Nanobody design against a Chloroflexota FeoA-like domain

The chemical problem at this site is to cover a surface where hydrocarbon and charge lie side by side. The target is a ferrous iron transporter FeoA-like domain-containing protein from Chloroflexota. Its site combines strands, where valines and leucines mix with lysine, glutamate and arginine, with a largely aliphatic helical patch. All structures and binding effects described here are computed, not measured.

Target sequence: MVLIDAECGQSVRIISYTGGHGVISKLRQLSLMPGDSVQIVKKAPLRGPVLIESQGRSVALGRGIAARVQVEVI

Starting nanobody (VHH): QVQLQESGGGLVQAGGSLRLSCAASGSIFINLPIGWYRQAPGKQRELLASITYLGRTNYADSVKDRFTISRDNAKNTVYLQINSLKPEDTAVYYCNSVVLSYDYGRLDYWGQGTQVTVSS

Numbering runs sequentially along each chain, without an antibody scheme. Initially, the binder's CDR1 lies over the target's Lys42, Ala44, Pro49 and Leu51, and CDR2 meets Gln39, Val41 and Glu53. CDR3 forms backbone hydrogen bonds with the target's Ser58 and Ala60 and sets its Tyr102 against the helical patch. Each variant is made from the best design so far, the incumbent, and compared with it.

Carrying threonine 52 to serine in CDR2, the binder forms a predicted interaction that matches the incumbent's. Threonine hydrogen-bonds to and rests against the target's Glu53, whereas serine only grazes it. That contact seems dispensable here, but the starting design stays.

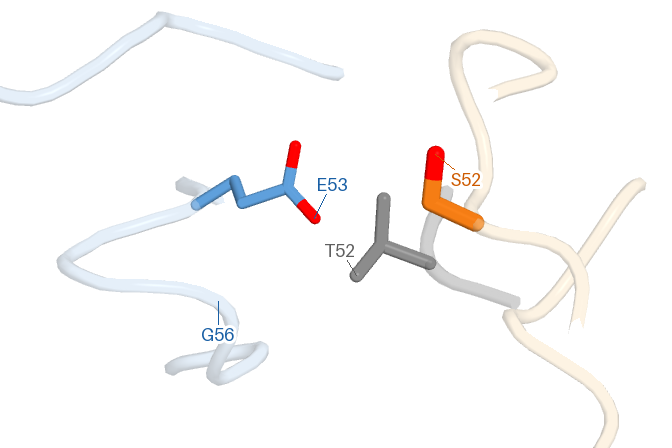
Threonine 52 to serine near the target's Glu53 and Gly56, with the old side chain gray, the new one orange and target residues blue. Throughout, dashed lines are the polar contacts of just the one model drawn; only those that persist from model to model count as bonds in the text.

With valine 99 to leucine in CDR3, the binder may well bind more avidly, according to the prediction. Valine hardly reaches the target, while the longer leucine settles against its Ser58, Val59 and Ala60. Better coverage of this strand apparently outweighs the binder's Phe29 losing contact with the target's Lys42, Ala44 and Leu51. This variant becomes the incumbent.

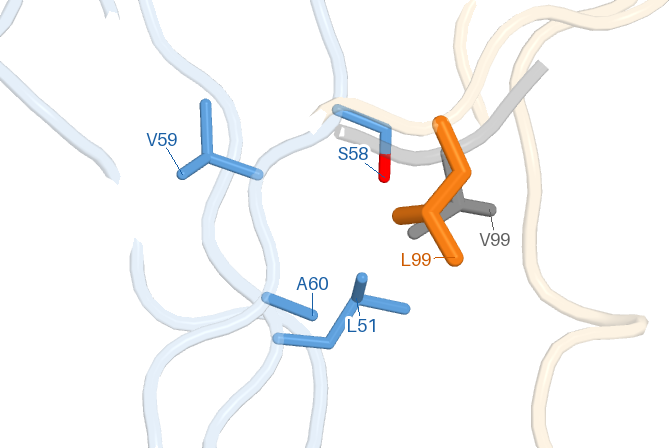
Valine 99 to leucine, with the target's Leu51, Ser58, Val59 and Ala60.

As long as leucine 100 to tryptophan is included, the binder is expected to track the incumbent closely. The indole keeps leucine's contacts with the target's Arg57 and Val59 and adds Leu30, and the backbone hydrogen bonds persist. There is evidently room for bulk but no clear reward, and leucine stays.

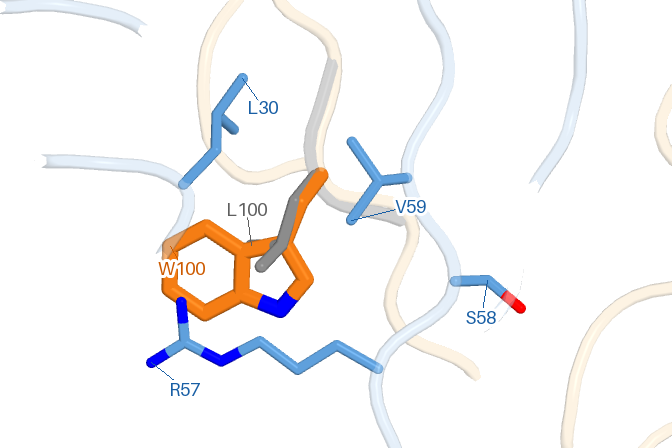
Leucine 100 to tryptophan, with the target's Leu30, Arg57, Ser58 and Val59.

The binder bearing leucine 100 to glutamate is predicted to engage the target less tightly than the incumbent does. Glutamate forms a salt bridge with the target's Arg57 but gives up the packing against that residue and Val59, and the binder's Ile28 leaves the target's Pro49. An exposed ion pair probably cannot repay the lost nonpolar contact, and the substitution is dropped.

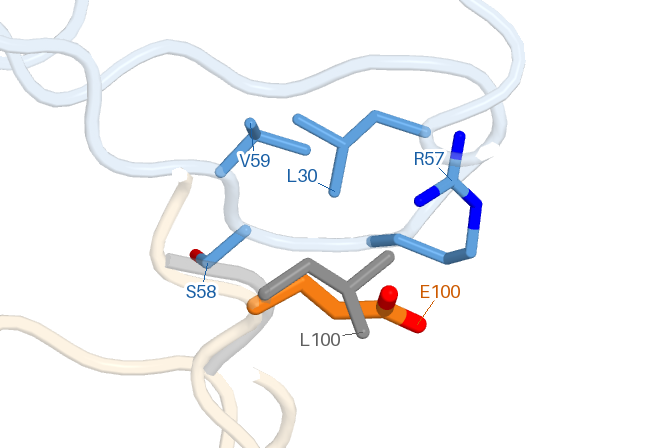
Leucine 100 to glutamate, with the target's Leu30, Arg57, Ser58 and Val59.

Carrying asparagine 31 to glycine, leucine 54 to phenylalanine, arginine 56 to lysine and tyrosine 102 to lysine, the binder forms a far weaker predicted interaction than the incumbent. No reliable complex emerges, so the new contacts are unknown. Glycine cannot make Asn31's hydrogen bond to the target's Lys42, and lysine brings charge to where Tyr102 lay among the target's Lys26, Leu27, Leu30, Leu61 and Ile65. Either could hurt, but neither is isolated, and the set is discarded.

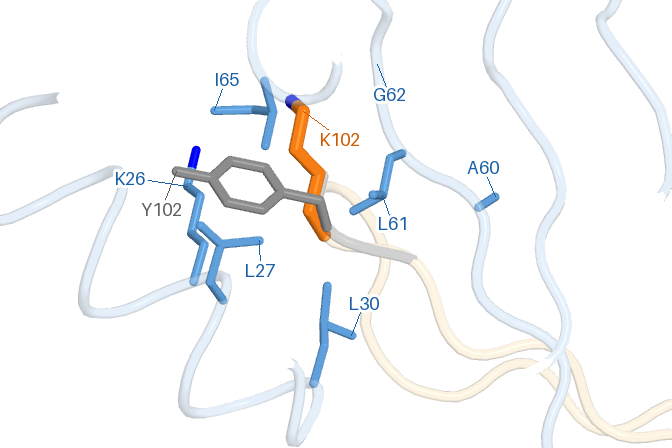
Tyrosine 102 to lysine, with the target's Lys26, Leu27, Leu30, Ala60, Leu61, Gly62 and Ile65.

With leucine 99 to tyrosine, the modelled binder may well bind less avidly. Tyrosine touches the target's Ser58 and Ala60 but misses Val59, and new contacts made by the binder's Phe29 and Leu100 do not compensate. A rigid ring may fit this strand less well than leucine, which stays.

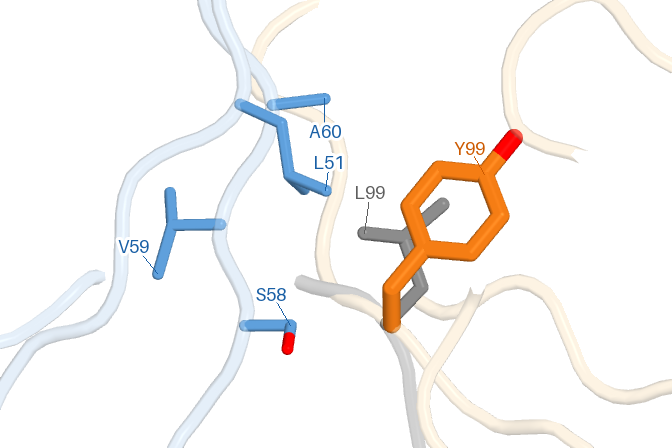
Leucine 99 to tyrosine, with the target's Leu51, Ser58, Val59 and Ala60.

As long as phenylalanine 29 to valine, arginine 56 to glycine, valine 98 to isoleucine and leucine 100 to tryptophan are included, the binder is expected to underperform the incumbent. Val29 loses the ring's contact with the target's Pro49, and the binder's Tyr102 loses a hydrogen bond to the target's Lys26 backbone. Positions 56 and 98 contribute little contact before or after. Since tryptophan was neutral alone, the smaller residue at 29 is a plausible but unproven cause. None is retained.

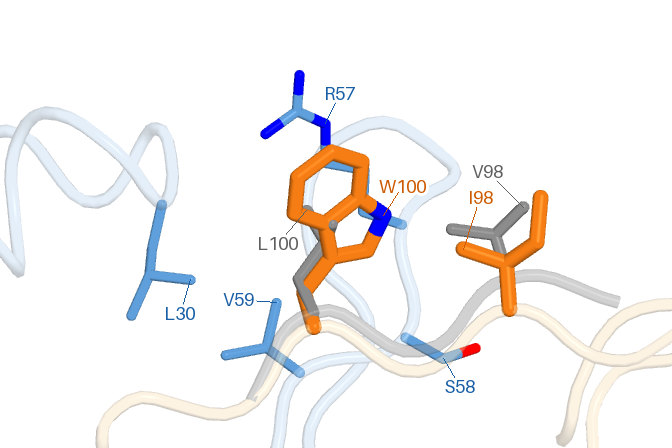
Leucine 100 to tryptophan and valine 98 to isoleucine, with the target's Leu30, Arg57, Ser58 and Val59.

The binder bearing leucine 54 to phenylalanine in CDR2 is predicted to engage the target more tightly than the incumbent does. Leucine covers the target's Gln39 and Val41, while the ring also extends over Gly9, Ile40 and Glu53. A broad, flat side chain seems to suit this stretch of sheet. In CDR1, Ile28 trades the target's Pro49 for a backbone hydrogen bond with Lys42, and Phe29 regains the target's Leu51. This becomes the incumbent, which suggests that Phe54 was not the problem in the earlier combination containing it.

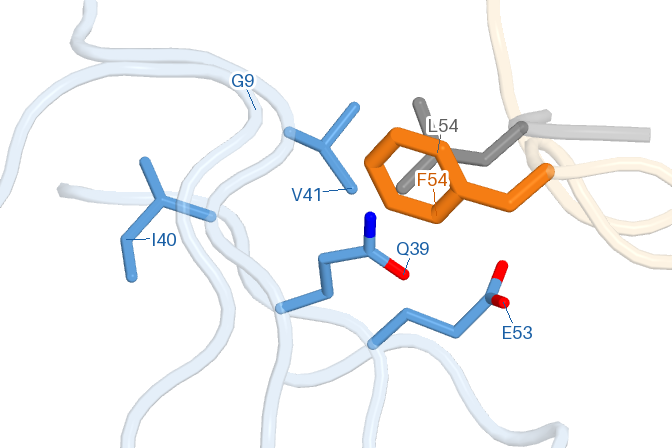
Leucine 54 to phenylalanine, with the target's Gly9, Gln39, Ile40, Val41 and Glu53.

Carrying tyrosine 53 to valine, the binder forms a weaker predicted interaction than the incumbent. Valine still touches the target's Val41, but the backbone hydrogen bond with Glu53 disappears. Contacts shift nearby too: the binder's Leu32 leaves the target's Leu51, while its Phe29 gains the target's Val50 and Ala60. Tyrosine may help position both loops, and it stays.

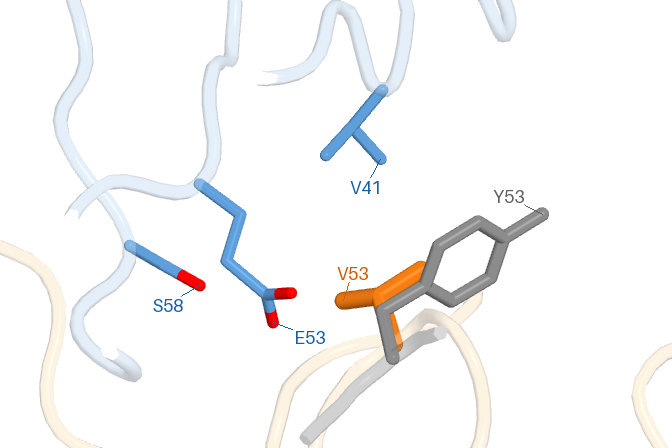
Tyrosine 53 to valine, with the target's Val41, Glu53 and Ser58.

With phenylalanine 29 to valine, phenylalanine 54 to isoleucine, serine 101 to lysine and tyrosine 102 to phenylalanine, the modelled binder may well bind far less avidly. The calculation finds no trustworthy placement. Side chains shrink at contact points in every CDR, and lysine adds positive charge facing a site that already carries some. The damage cannot be apportioned, and the incumbent stands.

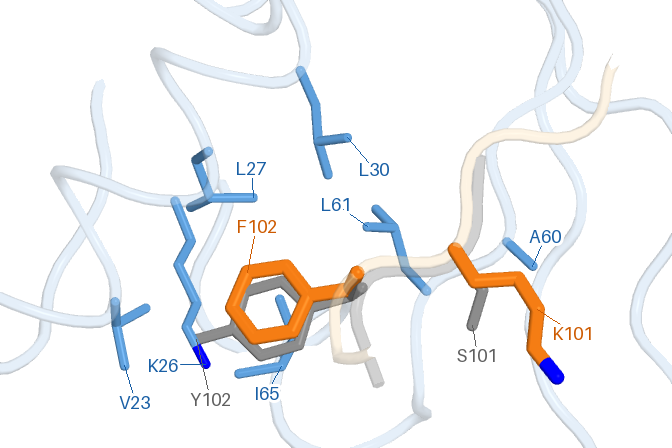
Tyrosine 102 to phenylalanine and serine 101 to lysine, with the target's Val23, Lys26, Leu27, Leu30, Ala60, Leu61 and Ile65.

As long as phenylalanine 54 to histidine, arginine 56 to histidine, leucine 100 to isoleucine and tyrosine 102 to glutamate are included, the binder is expected to fall far below the incumbent. His54 hydrogen-bonds to the target's Gln39 and Glu53 but uncovers Gly9, Ile40 and Val41. Glu102 bonds to the target's Gly62 backbone but loses Leu27 and Leu61. Ile100 leaves the target's Arg57, and His56 makes no lasting contact. Together they appear to trade nonpolar burial for hydrogen bonds at a loss, and none is kept.

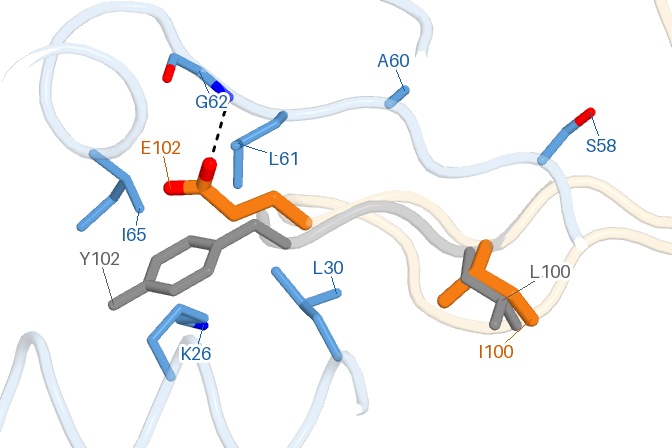
Tyrosine 102 to glutamate and leucine 100 to isoleucine, with the target's Lys26, Leu30, Ser58, Ala60, Leu61, Gly62 and Ile65.

The binder bearing isoleucine 28 to histidine, asparagine 31 to aspartate, leucine 100 to histidine and serine 101 to aspartate is predicted to engage the target more tightly than the incumbent does. Asp31 turns a marginal contact into a salt bridge with the target's Lys42. His100 hydrogen-bonds to the target's Arg57 while, unlike glutamate earlier, preserving the packing there and at Val59. His28 disengages, Asp101 only skims the target's Ala60, and the binder's Phe29 gains the target's Ala44 and Ala60. Adding polar contacts without sacrificing packing may explain the gain, though no substitution can claim it alone. The whole set enters the incumbent.

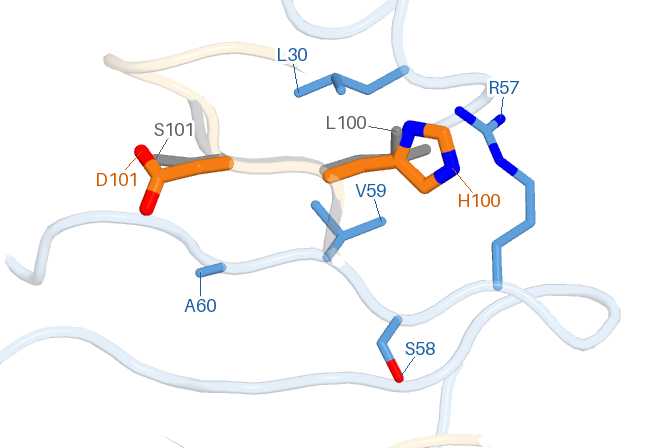
Leucine 100 to histidine and serine 101 to aspartate, with the target's Leu30, Arg57, Ser58, Val59 and Ala60.

Carrying phenylalanine 54 to leucine, the binder forms a weaker predicted interaction than the incumbent. Of the surface under the ring, leucine retains only the target's Gln39, and the binder's Thr52 loses its hydrogen bond to the target's Glu53. The reversal supports the ring's value in a second background, and phenylalanine stays.

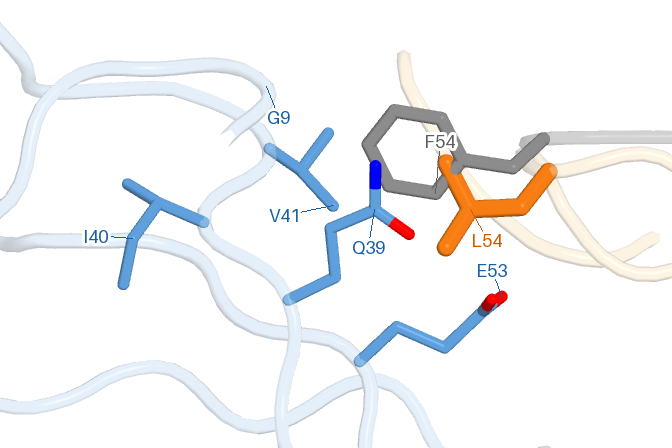
Phenylalanine 54 to leucine, with the target's Gly9, Gln39, Ile40, Val41 and Glu53.

With aspartate 31 to isoleucine, threonine 52 to serine, phenylalanine 54 to leucine and histidine 100 to leucine, the modelled binder may well bind far less avidly. Ile31 touches the target's Lys42 without a salt bridge, and Leu54 keeps only Val41, though Ser52 still bonds to Glu53. The binder also shifts, moving Leu100 into the helical patch that Tyr102 fills in the incumbent and pulling Phe29 off much of its surface. Leu54 is unfavorable alone, but the other changes may add to the loss. The variant is discarded.

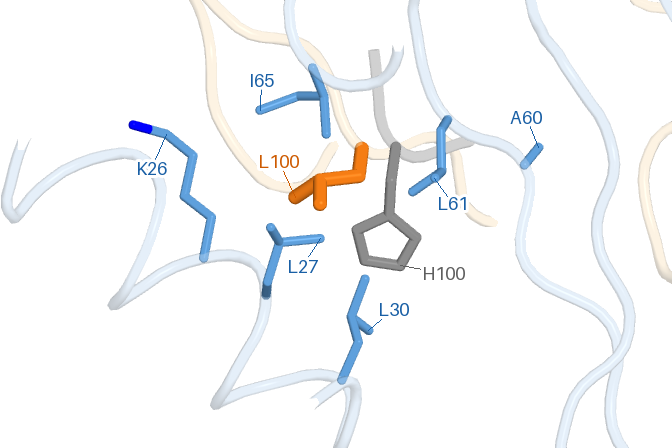
Histidine 100 to leucine, with the old binder overlaid on the new pose, beside the target's Lys26, Leu27, Leu30, Ala60, Leu61 and Ile65.

As long as arginine 56 to asparagine is included, the binder is expected to keep pace with the incumbent. Arginine merely brushes the target's loop at Gln55 and Gly56, and asparagine makes no persistent contact. The position looks peripheral, and arginine remains.

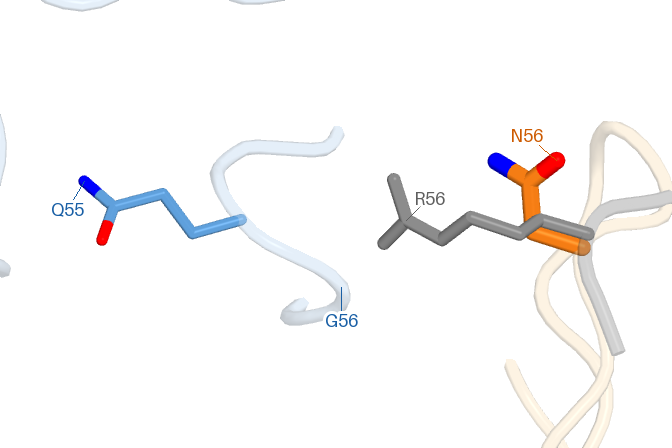
Arginine 56 to asparagine, with the target's Gln55 and Gly56.

The binder bearing phenylalanine 29 to glutamate is predicted to engage the target less tightly than the incumbent does. The ring spans the target's Lys42, Ala44, Pro49, Leu51 and Ala60, whereas glutamate holds none of them, not even the lysine. This mostly nonpolar surface probably offers a carboxylate too little for leaving water. Phenylalanine stays.

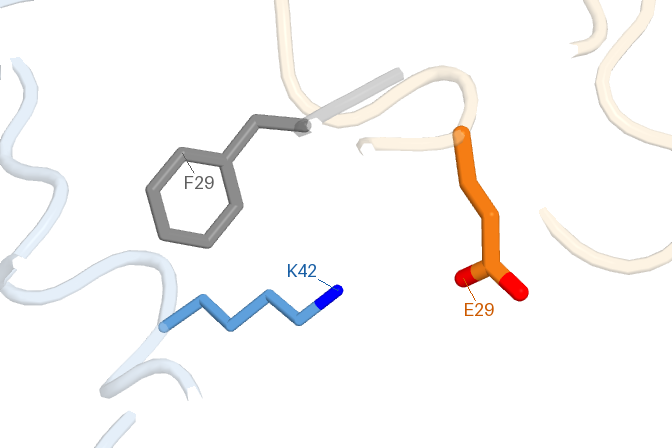
Phenylalanine 29 to glutamate, with the old binder overlaid on the new pose, beside the target's Lys42.

Carrying phenylalanine 29 to isoleucine, leucine 32 to proline, tyrosine 53 to arginine and tyrosine 102 to phenylalanine, the binder forms a far weaker predicted interaction than the incumbent. Ile29 disengages, Pro32 swaps the target's Leu51 for Ser58, and Arg53 keeps the target's Val41 but loses the backbone bond with Glu53. Phe102 still fills the helical patch and adds the target's Val23, but lacks the hydrogen bond to the Lys26 backbone. A new salt bridge from the binder's Arg56 to the target's Glu53 does not offset these scattered losses, and the set is dropped.

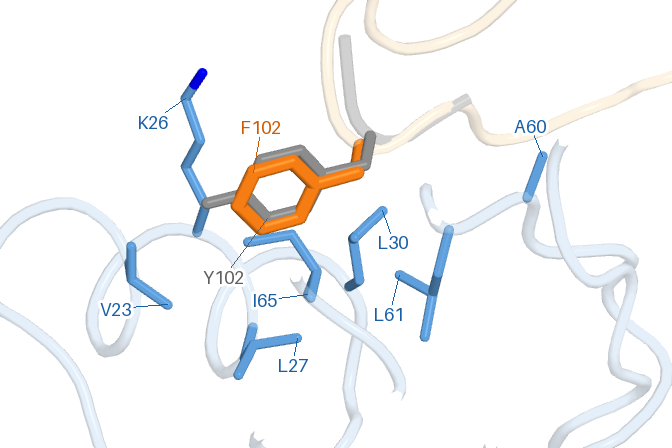
Tyrosine 102 to phenylalanine, with the target's Val23, Lys26, Leu27, Leu30, Ala60, Leu61 and Ile65.

With leucine 99 to phenylalanine, the modelled binder may well bind less avidly. The ring adds the target's Ala60 to leucine's contact with Ser58, but the binder's Leu32 and His100 lose the target's Leu51 and Val59, respectively. As with tyrosine, a ring seems a poor fit here, perhaps because it displaces its neighbors. Leucine stays.

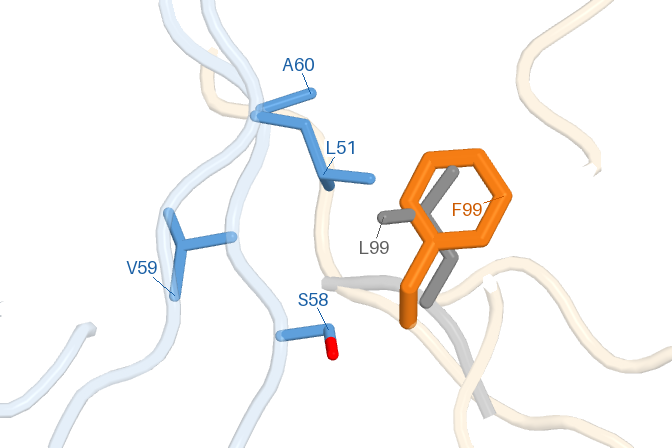
Leucine 99 to phenylalanine, with the target's Leu51, Ser58, Val59 and Ala60.

The best design overall combines His28, Asp31, Phe54, Leu99, His100 and Asp101. It is predicted to bind far better than the starting nanobody, with a confidently modelled interface.

Final sequence: QVQLQESGGGLVQAGGSLRLSCAASGSHFIDLPIGWYRQAPGKQRELLASITYFGRTNYADSVKDRFTISRDNAKNTVYLQINSLKPEDTAVYYCNSVLHDYDYGRLDYWGQGTQVTVSS

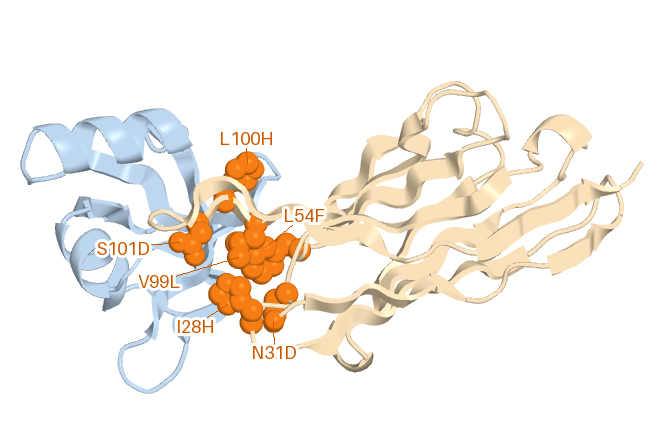
The whole final complex, with the target pale blue, the binder pale orange and side chains that differ from the start as orange spheres.

Against this target, the predictions favor aromatic coverage from every CDR: Phe29 over the target's Pro49 and Leu51, Tyr53 beside its Val41, Phe54 across its Gln39 to Val41, and Tyr102 in the helical patch. The case for Tyr102 is less direct, since every variant replacing it fares far worse but also carries other substitutions. Along the target's strand from Ser58 to Ala60, they favor intact backbone pairing, leucine at binder position 99, and a residue at 100 that covers the target's Arg57 and Val59. Polar contacts look useful when packing survives, as with Asp31 and His100, though these gain only as part of a group. Binder position 52 tolerates serine and 56 tolerates asparagine. The predictions argue against rings at 99, smaller side chains at 29, 53 and 54, and any charge introduced at the cost of nonpolar contact.